Fitting a nanobody to the helices of HPr

How do you grip a surface that is both greasy and charged? This site on the phosphocarrier protein HPr from Collinsella mixes helical methionines, leucine and alanines with arginine, lysine and a polar loop. A binder has to cover the hydrophobic side chains without leaving nearby polar groups short of partners.

The target sequence: MYSKTTTIVNASGLHARPAAVFAKQAGAYESKVTIRNITKASSALDATSMLSIMMLAAKQGDEVEIAAEGADEEKAVDELVQLLEDGCGE

The starting nanobody: QVQLQESGGGLVQAGGSLRLSCAASGSIDSKYEMGWYRQAPGKQRELVAHSSGRGLTAYADSVKGRFTISRDNAKNTVYLQMNSLKPEDTAVYYCNAIRIDDYADYTQYWGQGTQVTVSS

The predicted pose of the binder on its target:
């Protein structure tokens, strides 16, 4: 198990476009990846599910936690945190 | 192309139950995430429950413990069991199907909606 937190930078939060980008990348790892909204005290949800990410209702400035369990868990978390900090292509 | 049709809405007293169905036509496979949204008059449409093709589910906090989504892939149908209904659950309920392609674009389809009215 490996995890990191980061802050959502997207002006409109993790809406449909950034959610699709994040979910697609999260699905490329062998590890099981989850995401939760710490600011809103959400449960951890499947990071490969676009609808789960949108359900987090993560707004700009919300803190989220990315966690992974598996052979590539550190790579998965570190790269997905970087993807969020880059704005998921926005 | 996918078409979605909801059924099972109606008028129910607070504390009651309803079961919504969403029948899909066209090509739906396990890569489609299925969801239920609702929209009350003057409010934004909100996602209340969803299911992945592999059966993982999630719920909005406002319905957690009261609503259950289930998916019957053999019947190409998604259900929403709504228990302990409250007047604030009154809304049009929409079925949604969504998938992400290899280029991180997404495709989604909406049903026409079914009215749920919960009287006090």

All structures and binding effects here are computed estimates that only experiments could confirm. Numbering runs sequentially along each chain, without an antibody scheme. Mutations are always in the nanobody, and each candidate is compared with the parent, the best design so far.

1. Q: Glu33 in CDR1 touches the target's Ser49 and Leu51, and hydrogen-bonds to Ser49 and the backbone of Met50 and Leu51. What does Glu33Asp do? A: The candidate ranks lower, and the model cannot place it reliably. Aspartate keeps the charge but is probably too short for the same hydrogen bonds.

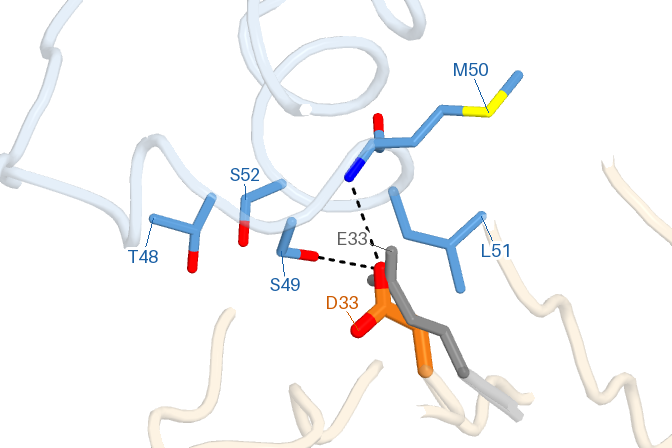
Glu33Asp beside the target's Ser49, Met50 and Leu51, with the old side chain gray, the new one orange and target residues blue. Dashes in these pictures mark polar contacts in a single prediction; the text counts only contacts that most of the models share.

2. Q: Gly35 grazes the target's Leu51, His50 lies against Leu51, Ser52 and Met55 and hydrogen-bonds to Ser52, and Asp102 salt-bridges to Lys24. How does Gly35Phe/His50Phe/Asp102Gln fare? A: It is far less likely to bind, by the model. No convincing pose emerges. The added rings may crowd Leu51, though no mutation can be singled out.

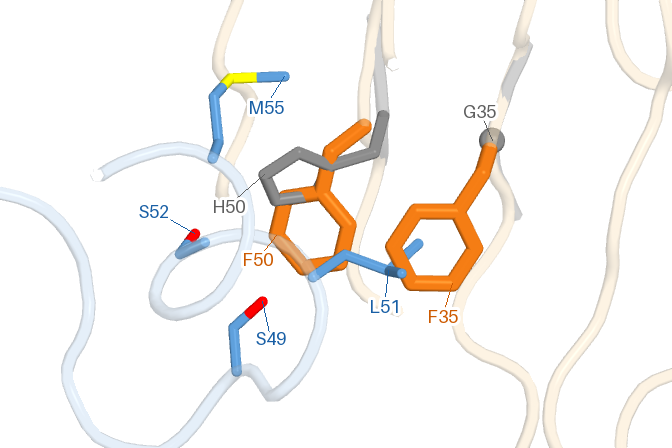
His50Phe and Gly35Phe, overlaid on the parent's pose near the target's Leu51, Ser52 and Met55.

3. Q: What if the same His50 and Asp102 contacts are changed by His50Gln/Asp102Trp? A: The ranking hardly moves. Gln50 hydrogen-bonds to the target's Ser49 and Ser52 and still meets Leu51 and Met55, while Trp102 only brushes Lys24. The salt bridge seems dispensable here.

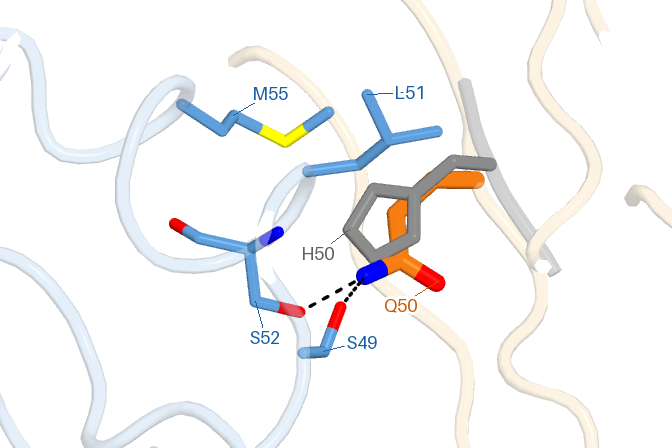
His50Gln among the target's Ser49, Leu51, Ser52 and Met55.

4. Q: Alongside His50, Tyr59 skims the target's Met55, and Tyr106 rests on Ala16 and Met50. What comes of His50Tyr/Tyr59Phe/Tyr106Trp? A: The predicted effect is strongly negative. With no dependable pose, contacts cannot show which mutation is responsible.

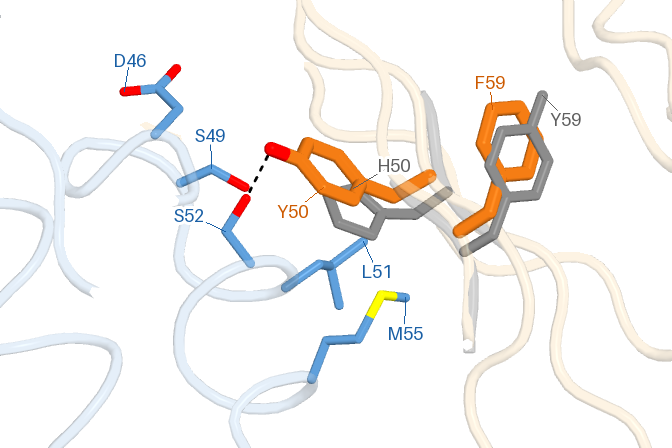
His50Tyr and Tyr59Phe near the target's Leu51, Ser52 and Met55.

5. Q: Tyr103 in CDR3 has no lasting contact with the target. What happens with Tyr103Ser? A: The modelled interaction gets stronger, and this candidate becomes the parent. Ser103 makes no lasting contact either, so any explanation is indirect, perhaps a change in how the loop settles.

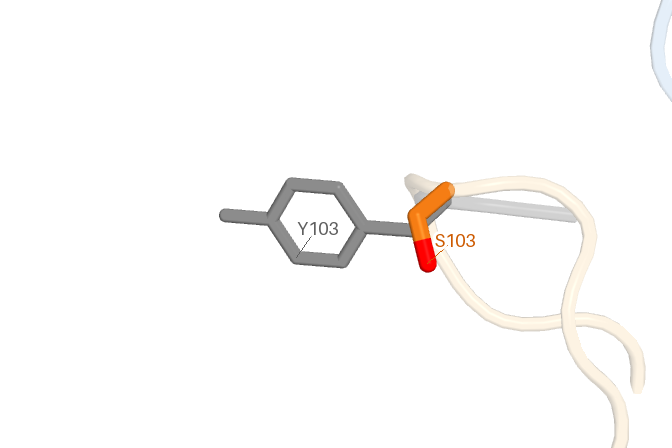
Tyr103Ser, with no target residue close enough to draw.

6. Q: Glu33 bonds to the target's Ser49 and nearby backbone, Met34 grazes Leu51, and Asp102 pairs with Lys24. What about Glu33Arg/Met34Gly/Asp102Asn? A: It ranks far lower and has no reliable pose. Arginine cannot accept hydrogen bonds from backbone amides as glutamate does, and glycine may loosen the fold, but these effects cannot be separated.

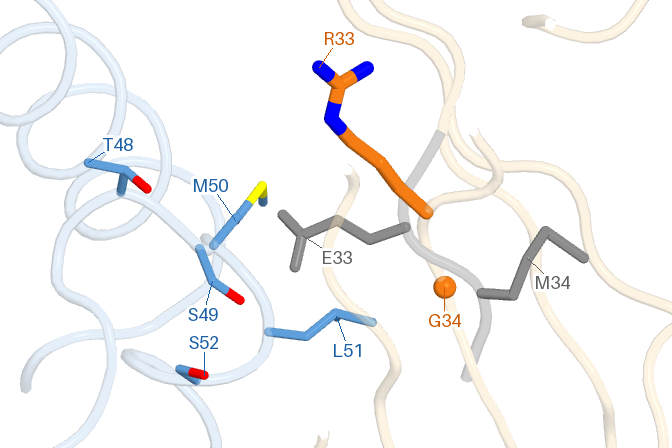
Glu33Arg and Met34Gly, overlaid on the parent's pose beside the target's Ser49, Met50 and Leu51.

7. Q: Leu56 leans on the target's Asp46, while Asp101's backbone and Asp102's side chain both engage Lys24. How does Leu56Phe/Asp101Trp/Asp102Asn compare? A: Predicted binding is about the same, so the parent stays. Phe56 reaches Leu45 as well as Asp46. Asn102 hydrogen-bonds to Lys24, but Trp101 hardly touches it and the binder's Ala104 loses its packing there. Gains and losses may cancel.

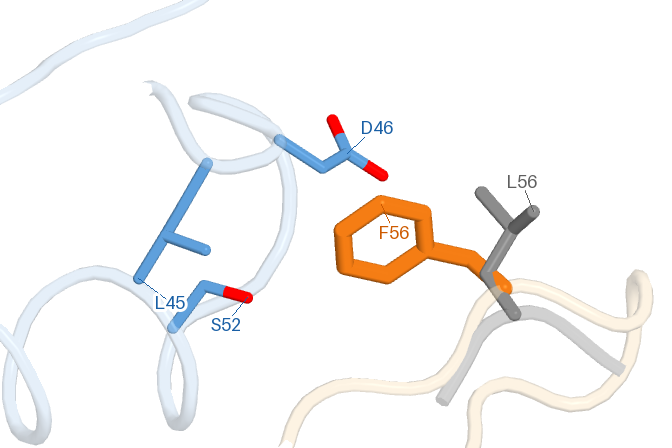
Leu56Phe next to the target's Leu45, Asp46 and Ser52.

8. Q: Tyr59 skims the target's Met55, and Asp102 holds its salt bridge to Lys24. What does Tyr59His/Asp102Thr change? A: Very little, by the model. His59 and Thr102 only brush those same partners, again suggesting that this ion pair contributes little.

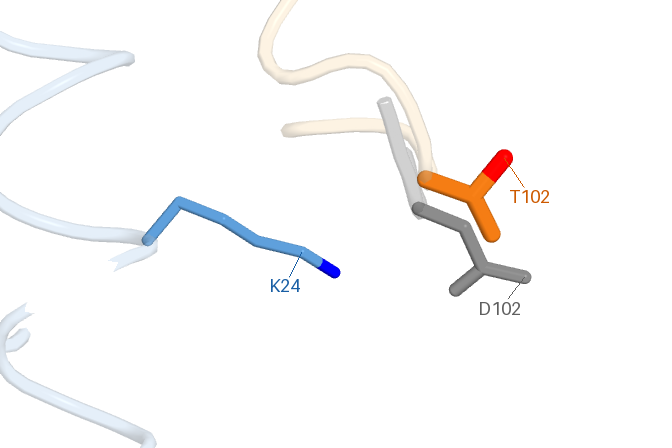
Asp102Thr beside the target's Lys24.

9. Q: Tyr106 rests on the target's Ala16 and Met50. What does Tyr106Trp do alone? A: The candidate is predicted to bind more weakly. Trp106 keeps those contacts and adds Arg17 and Ala20, so lost contacts are not the explanation. The larger ring may fit awkwardly, and it may have contributed to the result for candidate 4.

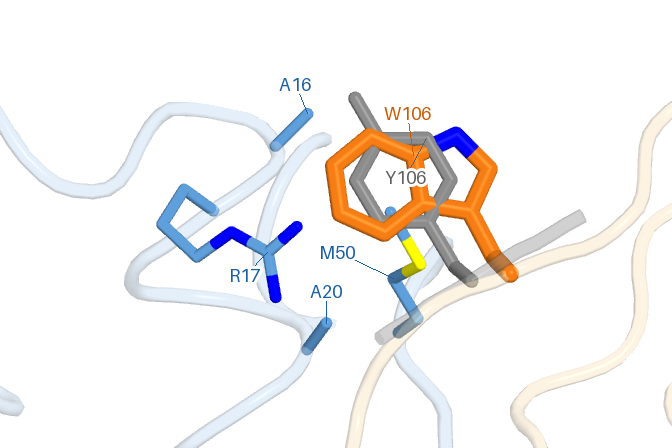
Tyr106Trp against the target's Ala16, Arg17, Ala20 and Met50.

10. Q: Glu33 hydrogen-bonds around the target's Ser49, and Asp105 salt-bridges to Arg17. How does Glu33Ile/Asp105Tyr do? A: Binding becomes far less likely in the model, which finds no trustworthy pose. Both carboxylates are gone, and isoleucine's side chain cannot hydrogen-bond, a plausible part of the cost.

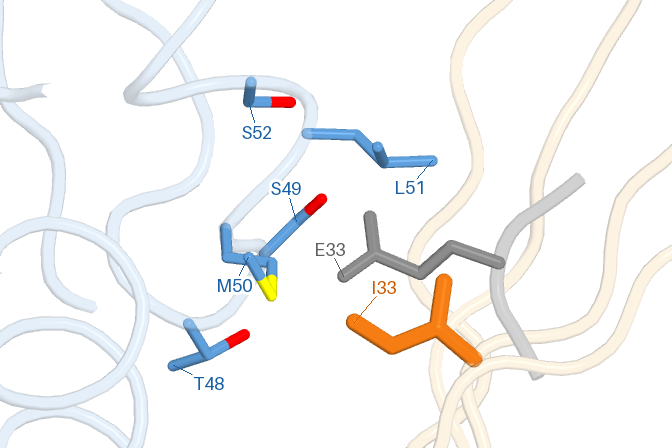
Glu33Ile near the target's Ser49, Met50 and Leu51.

11. Q: In CDR2, His50 contacts the target's Leu51, Ser52 and Met55, Leu56 meets Asp46, and Ala58 grazes Ser52 and Met55. What follows from His50Tyr/Leu56Asn/Ala58Gly? A: The predicted effect is positive, giving a new parent. Tyr50 covers the same patch without the hydrogen bonds to Ser52, Asn56 hydrogen-bonds to Asp46, and Gly58 just brushes Met55. The binder's Tyr106 also picks up Ala20. Glycine may make room for the tyrosine, which had Ala58 as a neighbor in candidate 4, but the credit belongs to the set.

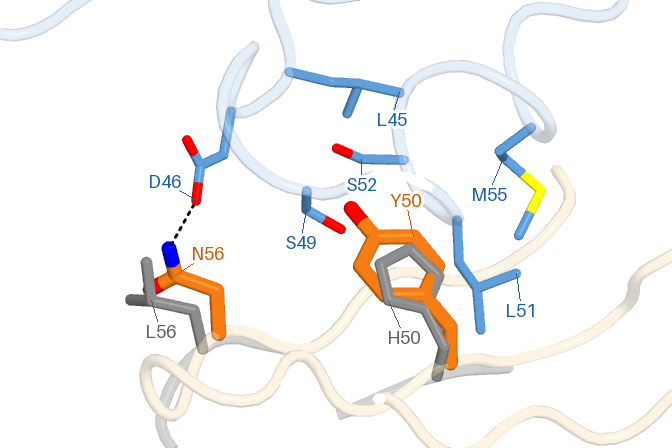
His50Tyr and Leu56Asn with the target's Asp46, Leu51, Ser52 and Met55.

12. Q: Glu33 grips the target's Ser49, Met50 and Leu51, Asp101 now only grazes Lys24, and Asp105 pairs with Arg17. What is the effect of Glu33Asp/Asp101Tyr/Asp105Glu? A: The modelled interaction gets weaker. Asp33 still reaches Ser49 and Leu51 but loses the backbone hydrogen bonds, supporting the idea that length matters. Tyr101 stays marginal, and Glu105 finds no steady partner, which may also cost something.

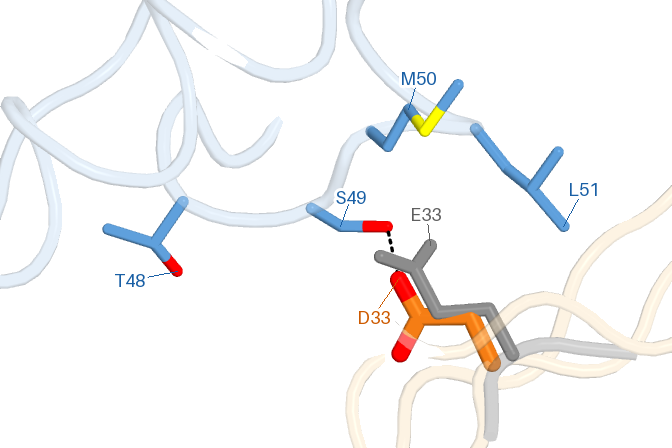
Glu33Asp with the target's Thr48, Ser49, Met50 and Leu51.

13. Q: Tyr50 covers the target's Leu51, Ser52 and Met55, and Ala104 sits against Val21 and Lys24. Where does Tyr50Arg/Ala104Ser land? A: Far lower in the ranking, without a credible pose. A charge on that largely hydrophobic patch is the likely liability, although the serine may share the blame.

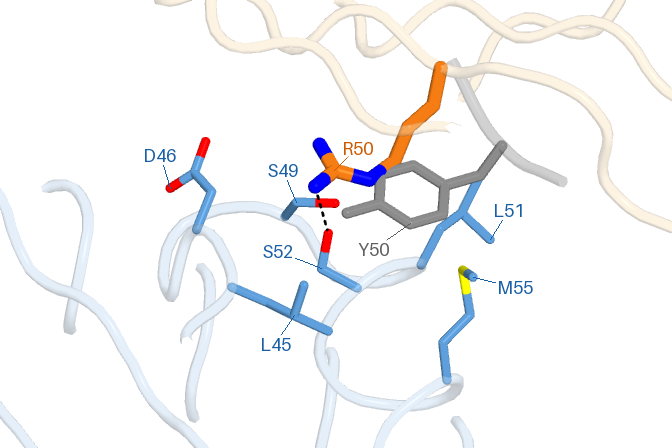
Tyr50Arg near the target's Leu51, Ser52 and Met55.

14. Q: Ala104 touches the target's Val21 and Lys24. What does Ala104Gly do by itself? A: The prediction is essentially unchanged. Gly104 only skims Arg17, Ala20, Val21 and Lys24, so the methyl group apparently adds little.

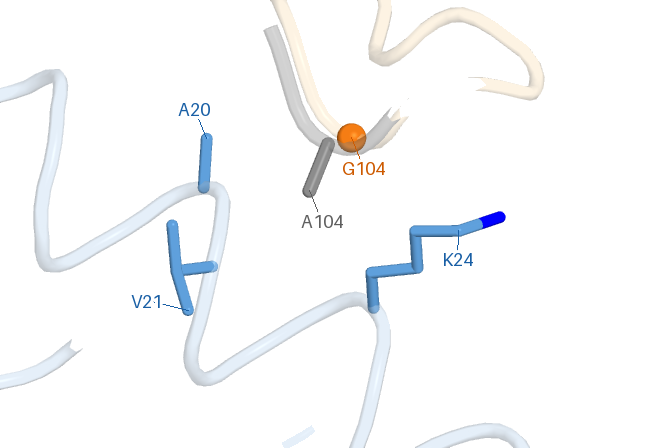
Ala104Gly opposite the target's Ala20, Val21 and Lys24.

15. Q: The binder's Ser52 grazes the target's Ser49, Ile100 nestles against Ala20, Lys24 and Met50, and Asp101 brushes Lys24. How about Ser52His/Ile100Phe/Asp101Glu? A: It is predicted to bind far more weakly. His52 presses on Ser49, Glu101 stays marginal, and Ala104's backbone gains a hydrogen bond to Arg17. Phe100 keeps Ala20 and Lys24 but loses Met50, which may be the costly change.

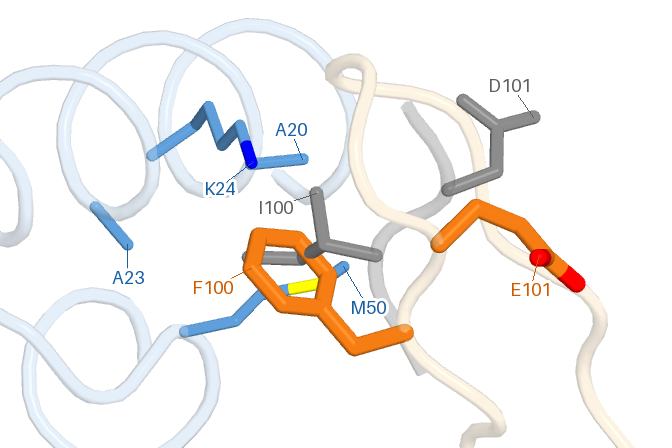
Ile100Phe and Asp101Glu near the target's Ala20, Ala23, Lys24 and Met50.

16. Q: Ala104 meets the target's Val21 and Lys24, and Asp105 salt-bridges to Arg17. What results from Ala104Pro/Asp105Glu? A: This candidate ranks higher and takes over as parent. Pro104 has no steady target contact, and Glu105 lies against Arg17 without the salt bridge. The contacts do not explain the gain. Proline may stiffen CDR3 in a useful shape, but neither mutation is tested alone.

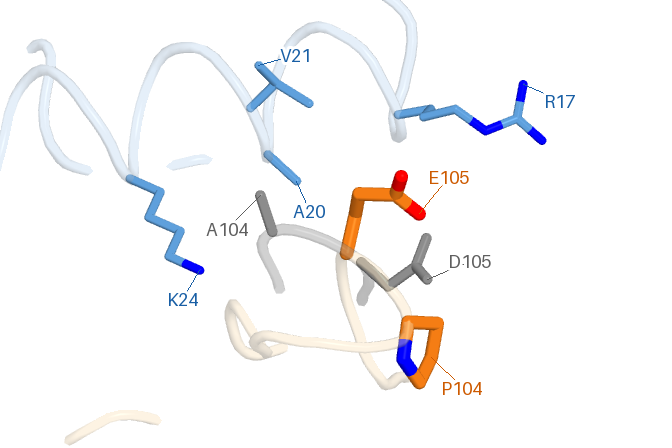
Ala104Pro and Asp105Glu near the target's Arg17, Ala20, Val21 and Lys24.

17. Q: Gly35 lies just within reach of the target's Leu51, and Ile98 presses on Met50 and Leu51. What does Gly35Tyr/Ile98Val bring? A: A large drop in rank, with no well-defined pose. As in candidate 2, a ring at position 35 may have no room, and the shorter valine may also weaken the packing.

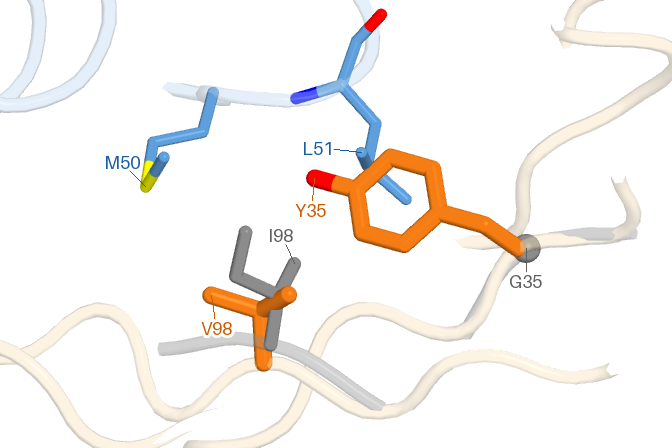
Gly35Tyr and Ile98Val, overlaid on the parent's pose beside the target's Met50 and Leu51.

18. Q: Ile100 now sits against the target's Ala23, Lys24 and Met50. What happens with Ile100Ala? A: The modelled interaction gets much weaker. Ala100 hardly reaches Met50, and the binder's Glu105 and Tyr106 both lose contact with Arg17. Isoleucine seems to fill a hydrophobic gap and support the rest of the loop.

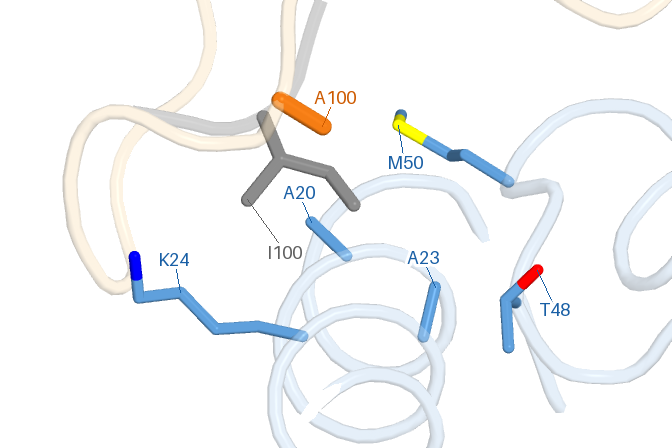
Ile100Ala among the target's Ala20, Ala23, Lys24 and Met50.

The best design is candidate 16, carrying His50Tyr/Leu56Asn/Ala58Gly/Tyr103Ser/Ala104Pro/Asp105Glu. It ranks far higher than the start, and its interface is predicted with confidence.

Its sequence: QVQLQESGGGLVQAGGSLRLSCAASGSIDSKYEMGWYRQAPGKQRELVAYSSGRGNTGYADSVKGRFTISRDNAKNTVYLQMNSLKPEDTAVYYCNAIRIDDSPEYTQYWGQGTQVTVSS

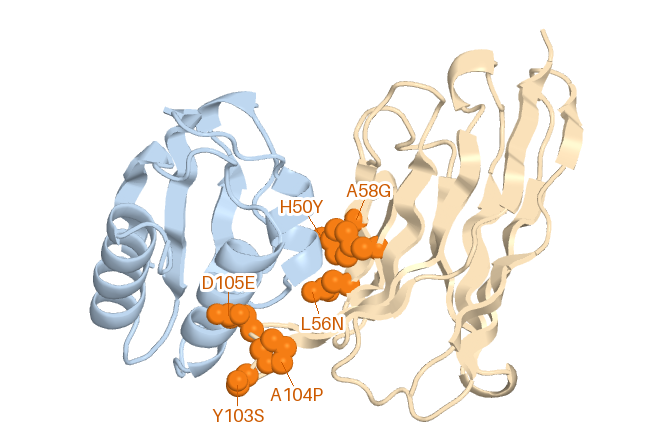
The final complex, with the target pale blue, the binder pale orange and side chains that differ from the start as orange spheres.

What does this target want? The predictions favor a hydrophobic cover over its Met50, Leu51 and Met55, supplied by the binder's Leu47, Tyr50, Ile98 and Ile100, with Tyr106 spanning Ala16, Arg17, Ala20 and Met50. Beside that cover they favor glutamate at position 33, long enough to hydrogen-bond to the target's Ser49 and the backbone of Met50 and Leu51. Tyr50 does best together with Asn56 and Gly58.

The charged rim looks more forgiving. The binder's Arg54 and Asp102 form salt bridges with the target's Asp46 and Lys24, yet position 102 tolerates several neutral residues. In CDR3, the model prefers Ser103 and the Pro104/Glu105 pair, for reasons the contacts leave open.

The predictions argue most directly against shortening Glu33 or Ile100, or enlarging Tyr106 to tryptophan. Rings at 35 or 100 and arginine at 33 or 50 also look risky, though they appear only alongside other mutations.